# Side-chain changes in a minibinder against SufT

The starting design was a 65-residue minibinder with three helices, for which modelling found no reliable placement on the target, the putative bacterial Fe-S cluster assembly protein SufT. All structures and binding effects described here come from prediction rather than measurement.

Target sequence: MSDNNFIKLNRSCDGFLVPSGDKIILKKDTLVKITQSLGGDFTLYVNGNLVKISGKDGDAIGQKVEQTIQKEENFNENIIWETLKTCYDPEIPVNIVDLGLVYNLSTKKISDNNYYIEIKMTLTAPGCGMGPVIAQDVENKITNLSFVKDVLVELVWDPQWNQDMMTEEAKLKLGML

Starting binder: NLSPSERAKELFDRAMENDDVEALEEAKEIYYRMKSEGFSESDPEYKFIERLRSQIYSFLAYLNQ

A model of the two together, with the target as the first chain:
Amino acid sequence: MSDNNFIKLNRSCDGFLVPSGDKIILKKDTLVKITQSLGGDFTLYVNGNLVKISGKDGDAIGQKVEQTIQKEENFNENIIWETLKTCYDPEIPVNIVDLGLVYNLSTKKISDNNYYIEIKMTLTAPGCGMGPVIAQDVENKITNLSFVKDVLVELVWDPQWNQDMMTEEAKLKLGML
Amino acid sequence: NLSPSERAKELFDRAMENDDVEALEEAKEIYYRMKSEGFSESDPEYKFIERLRSQIYSFLAYLNQ
Repeated sequence: MSDNNFIKLNRSCDGFLVPSGDKIILKKDTLVKITQSLGGDFTLYVNGNLVKISGKDGDAIGQKVEQTIQKEENFNENIIWETLKTCYDPEIPVNIVDLGLVYNLSTKKISDNNYYIEIKMTLTAPGCGMGPVIAQDVENKITNLSFVKDVLVELVWDPQWNQDMMTEEAKLKLGML
Repeated sequence: NLSPSERAKELFDRAMENDDVEALEEAKEIYYRMKSEGFSESDPEYKFIERLRSQIYSFLAYLNQ
């Protein structure tokens, strides 16, 4: 059979099994296929499984690792929404905003250009092991905004997520229409 | 004789290994049939069915890049 787009890992790196969230170690020379390059991270097909790795480990799969520089920006709620659109669900690889996973965004001004952010979001499946991974990604990216003092990311289960909460564009992208 | 779940997994693996769009579409149809019949978190096959869902959607997104 064809070895279409399979590559060997250059070095060992950590990963998370999708969707369980179990941490694993991918060893050097493991054959992997890059299936996603979204939100700065990669998802790999490895030995019949999907494994998410951090973009910081992109060199292990022969990808260029680019340094992110924090931009000095004034508060703008649209910047928060655009940042959230860079966070992806590895189980349904669409950004969490277009999936309809973000139920509430709340901002509180602490001082000039210094805000507390609260985000209520859910997951596509209850009991998903990837929840902490996604929540941490959101927290990291929102906290990196220059006008954010702190962020609380709360996972909520009411209302339960369903496919109708996705945008039409996301549904078309996934072939659901 | 493979169960629907086992058949869908075989098709998904074939699709990923060979970029086989037809195998993926067949796996997707099996998944939707299982979903239409219903299942719950208490079903012993729940984790397998959800893993299959994740695999199908991941490959669909890969093909649409």

Each mutant was made from, and compared with, the best design so far. All changes refer to the binder.

## The helical surfaces

The mutant p.Lys9Arg + p.Phe12Tyr + p.Ser54Ala ranked lower than the start. It kept a positive charge and an aromatic ring in helix 1 and removed a hydroxyl from helix 3, without acquiring a defined placement.

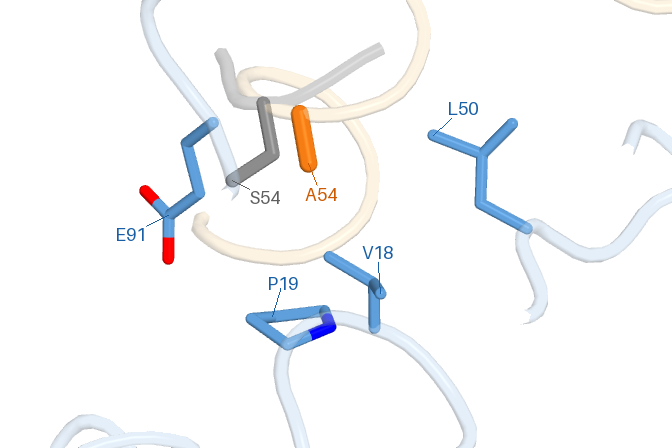
Binder change p.Ser54Ala, old side chain gray and new orange, with target Val18, Pro19, Leu50 and Glu91 in blue. Only one of the repeated predictions is pictured each time, with dashes for its possible hydrogen bonds; a bond that most other predictions lack is treated as absent in the text.

Predicted affinity was lower for p.Asp13Ile + p.Tyr62Lys. Helix 1 exchanged an acid for a hydrocarbon and helix 3 a ring for a positive charge, but docking remained too uncertain for contacts to explain the result.

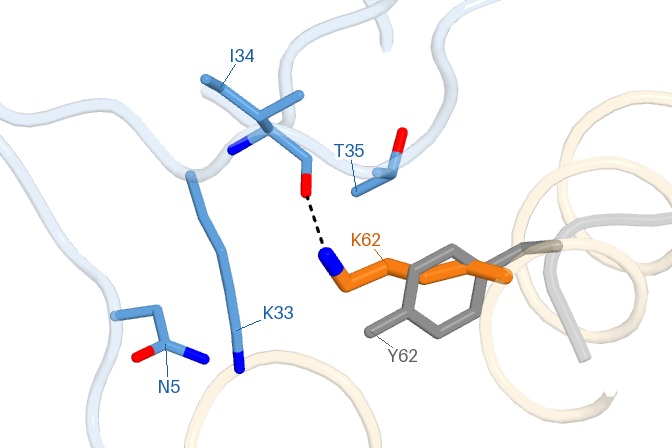
Binder change p.Tyr62Lys with target Asn5, Lys33, Ile34 and Thr35.

The mutant p.Met16Arg + p.Asp19Gln was predicted to bind more weakly. Adding a positive charge to helix 1 and neutralizing the acid in the following loop left the placement unresolved.

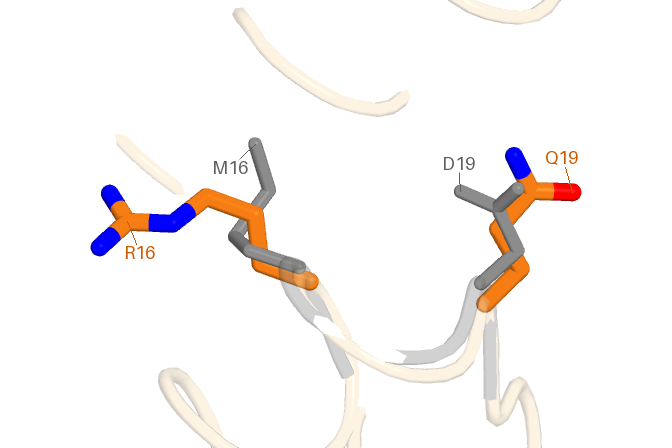
Binder changes p.Met16Arg + p.Asp19Gln, with the old binder laid onto the new pose and no target residue near enough to draw.

With p.Asp19Gln + p.Leu60Val, the design ranked lower. The same loop change, now paired with a smaller hydrophobic residue in helix 3, again yielded no dependable complex.

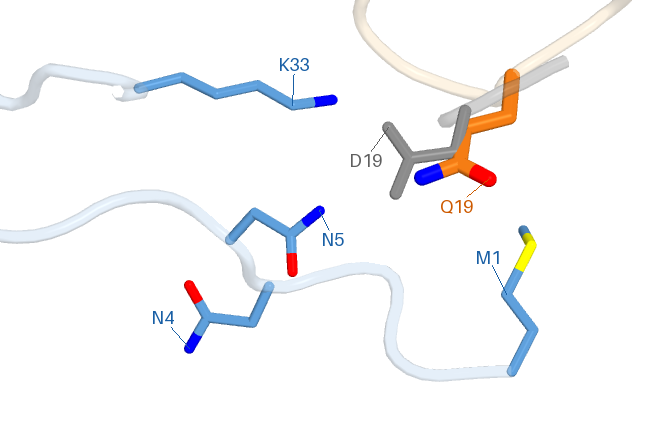
Binder change p.Asp19Gln with target Met1, Asn4, Asn5 and Lys33.

For p.Met16Asp + p.Tyr57Leu, predicted affinity was lower. An acid in helix 1 and an aliphatic side chain in helix 3 did not settle the binder on the target.

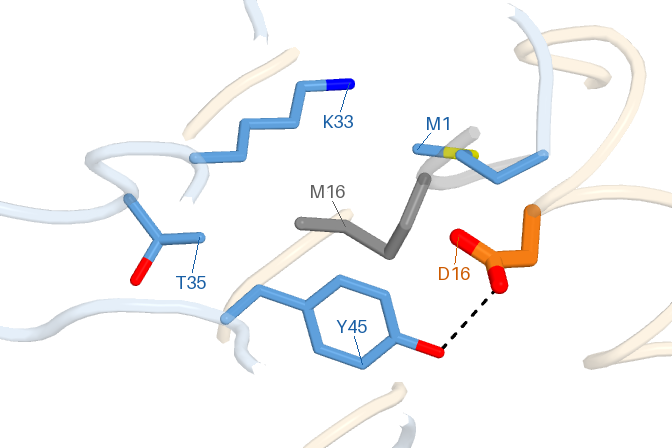
Binder change p.Met16Asp with target Met1, Lys33, Thr35 and Tyr45.

The mutant p.Lys28Leu + p.Tyr32Lys + p.Leu60Ile ranked lower. It moved a positive charge along helix 2 and altered side-chain branching in helix 3, with no trustworthy contacts to interpret. The start remained the best design so far.

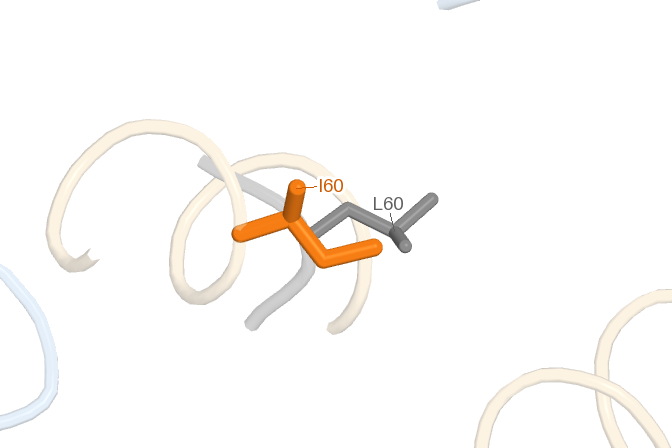
Binder change p.Leu60Ile, with the old binder laid onto the new pose and no target residue within drawing range.

The mutant p.Met16Phe + p.Glu50His was predicted to bind far more tightly and became the best design so far. A defined complex emerged. In helix 1, Phe16 lay against target Thr35, Tyr45 and Leu50 and made a backbone hydrogen bond with target Lys33. In helix 3, His50 touched target Pro19, Ala125 and Cys128 and hydrogen-bonded to target Glu91.

A rigid ring may suit that largely nonpolar strand surface better than flexible methionine, while removing binder Glu50 may have relieved repulsion from target Glu91. The two contributions were not separated.

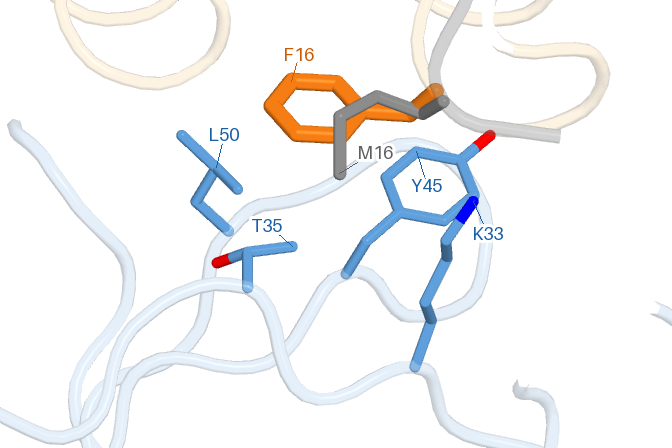
Binder change p.Met16Phe with target Lys33, Thr35, Tyr45 and Leu50.

## Contacts around the target strands

With p.Asp19His + p.Ala61Ile + p.Tyr62Leu, the modelled interface deteriorated sharply and the placement became uncertain. Binder Asp19 had formed a salt bridge with target Lys33 and a hydrogen bond with target Asn4. In helix 3, Ala61 had touched target Pro93, while Tyr62 had rested on target Lys33 and Thr35, hydrogen-bonding to the lysine. Lost polar partners or crowding by isoleucine could each account for the decline.

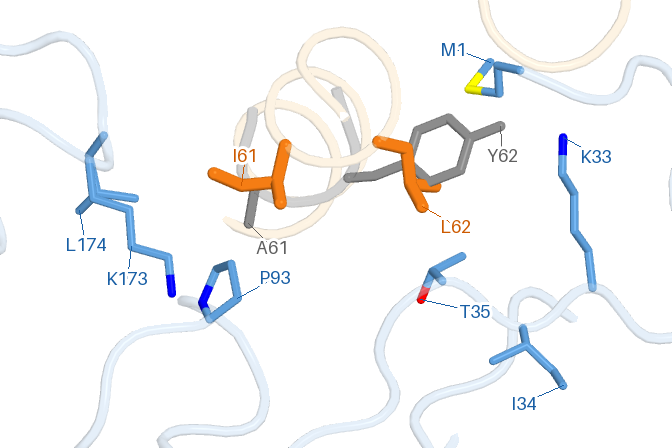
Binder changes p.Ala61Ile + p.Tyr62Leu with target residues including Lys33, Thr35 and Pro93.

Predicted affinity was about unchanged for p.Glu17Ile + p.Arg53Thr + p.Gln65Leu, which was not retained. In helix 1, Ile17 still touched target Tyr45 but exchanged the glutamate's hydrogen bond to it for a backbone bond with target Lys33. In helix 3, Thr53 lost the arginine's salt bridge to target Glu91 and its contacts with target Ile92 and Thr124. Terminal Leu65 lost a hydrogen bond to the target Thr35 backbone.

The binder shifted, giving up its contacts with target Pro126 while gaining others at target Gly48 and Leu50, which may have compensated.

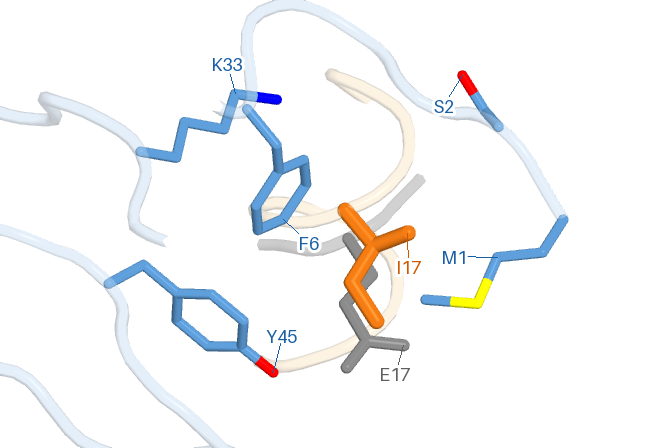
Binder change p.Glu17Ile with target residues including Phe6, Lys33 and Tyr45.

The mutant p.Asp19Gly + p.Ala61Ile + p.Tyr62His ranked far lower and had no reliable placement. Glycine could not preserve the salt bridge to target Lys33, and a smaller polar ring at binder position 62 did not rescue the combination. Isoleucine again replaced the alanine beside target Pro93, so the cause remained ambiguous.

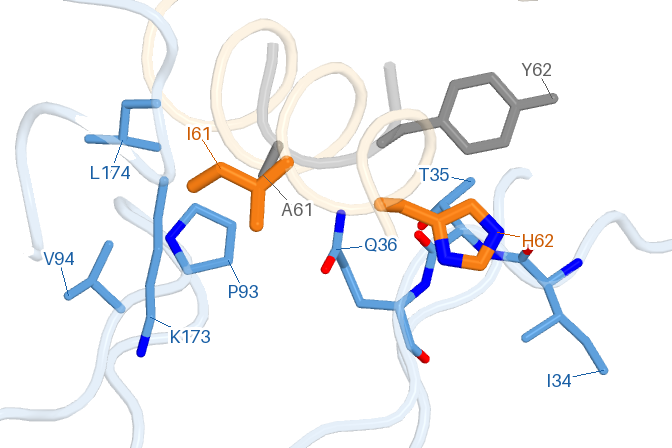
Binder changes p.Ala61Ile + p.Tyr62His, laid onto the earlier design's pose, with target residues including Thr35, Gln36 and Pro93.

For p.Phe16Asp + p.Arg51Lys, predicted affinity was much lower, and the defined complex disappeared. Aspartate was probably a poor substitute for the ring against target Tyr45 and Leu50. In helix 3, Arg51 had touched target Pro19 and hydrogen-bonded to target Asn49 and the Gly48 backbone. Lysine kept the charge but lacked the broad guanidinium group that can bridge such partners.

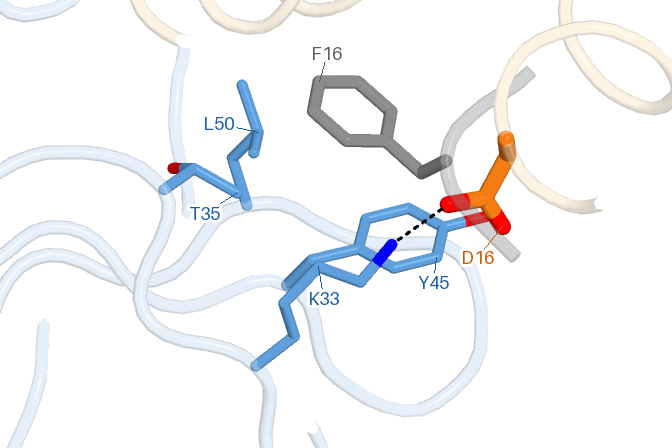
Binder change p.Phe16Asp with target Lys33, Thr35, Tyr45 and Leu50.

## The surface near target Gly48, Leu50 and Glu91

The mutant p.Lys9Gln + p.Ser54Ala + p.Ser58Phe ranked about level with the best design so far and was set aside. In helix 1, Gln9 hydrogen-bonded to the target Gly48 backbone, where lysine had made no lasting contact. In helix 3, Ala54 kept the serine's contact with target Pro19 but not Glu91. Phe58 pressed against target Gln36, Leu50, Pro90, Glu91 and Pro93, which serine had only grazed, and reached target Val18 and Thr43. The broader contact brought no net predicted gain.

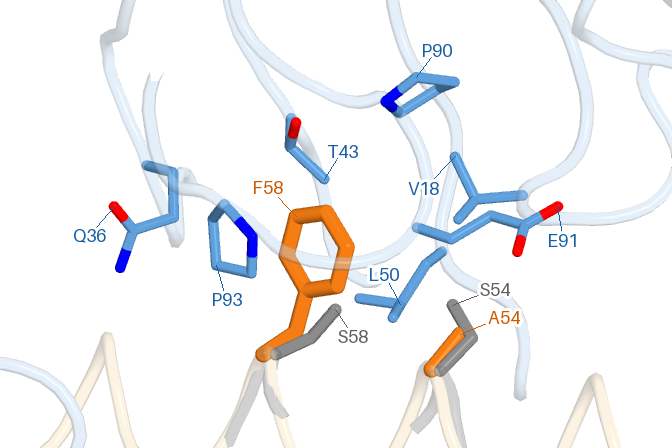
Binder changes p.Ser54Ala + p.Ser58Phe with target residues including Val18, Gln36, Leu50 and Glu91.

The mutant p.Lys9Gln + p.Ser54Ala was predicted to bind more tightly and became the best design so far. Gln9 again bonded to the target Gly48 backbone, Ala54 touched both target Pro19 and Glu91, and binder Ser58 now met target Leu50. The new hydrogen bond or alanine's preference for helices may have helped.

Only position 58 distinguished this mutant from the previous one, so phenylalanine there had apparently cancelled the gain, perhaps by crowding a partly polar site.

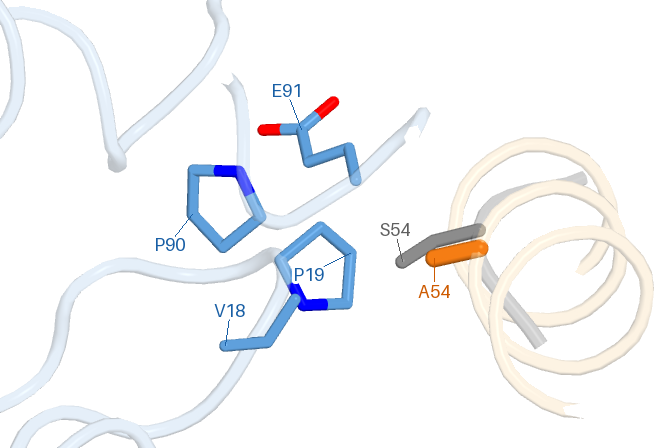
Binder change p.Ser54Ala with target Val18, Pro19, Pro90 and Glu91.

With p.Phe12Tyr + p.Asp19Arg, predicted affinity was far lower and docking became unreliable. In helix 1, Phe12 had nestled against target Tyr45, Gly48, Asn49 and Leu50, where an added hydroxyl might fit poorly. Arg19 replaced the acidic partner of target Lys33 with a like charge, plausibly turning attraction into repulsion.

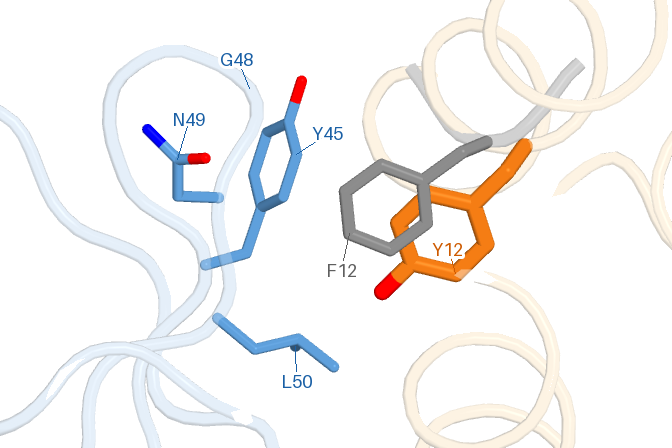
Binder change p.Phe12Tyr, laid onto the earlier design's pose, with target Tyr45, Gly48, Asn49 and Leu50.

The modelled interface improved with p.Phe12Met + p.Ser36Ala + p.Ser58Asn, and all three changes were kept. Met12 gave up the ring's contacts, and position 36 in helix 2 had no persistent target partner before or after. Asn58 kept the contact with target Leu50 and added hydrogen bonds to target Thr35 and the Pro90 backbone. Elsewhere, binder Gln55 engaged target Gly48 and Leu50, while binder Glu17 left target Tyr45.

A compact amide plausibly suited position 58 better than serine or phenylalanine, although its effect was not isolated.

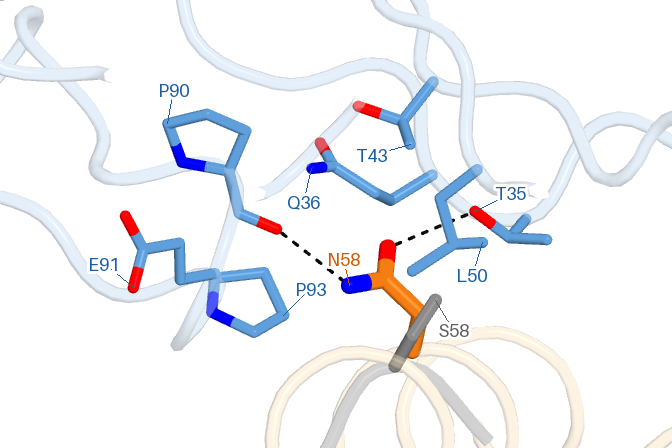
Binder change p.Ser58Asn with target residues including Thr35, Gln36, Leu50 and Pro90.

## The assembled interface

The overall best design carried p.Lys9Gln + p.Phe12Met + p.Met16Phe + p.Ser36Ala + p.Glu50His + p.Ser54Ala + p.Ser58Asn. It ranked far higher than the start and had a confidently predicted interface.

Final binder: NLSPSERAQELMDRAFENDDVEALEEAKEIYYRMKAEGFSESDPEYKFIHRLRAQIYNFLAYLNQ

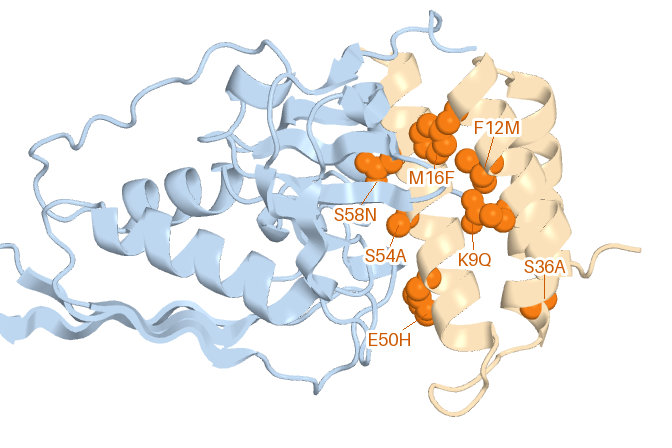
The final complex, with the target pale blue, the binder pale orange and side chains that differ from the start as orange spheres.

The predictions favored an aromatic ring at binder position 16, against target Thr35 and Tyr45, and an acid at 19, facing target Lys33. Along helix 3, they favored His50 beside target Ala125 and Cys128, Arg51 reaching target Gly48 and Asn49, a small residue at 54, and an amide at 58 linking target Thr35 and Pro90. Binder Ala61 and Tyr62 appeared worth preserving. Binder Gln9 accompanied a gain, although its hydrogen bond was absent from the final model.

Binder Lys28, Tyr31, Tyr32, Ile56 and Tyr57 supplied nonpolar surface around target Leu177, though their importance was not established. Binder Arg53 paired with target Glu91 but could be replaced without a net predicted loss in one shifted complex.

The predictions disfavored phenylalanine at binder position 58, and combinations that put a charge at 16, removed the acid at 19, or enlarged Ala61 while replacing Tyr62. Because changes came in groups, most of these preferences remain inferences.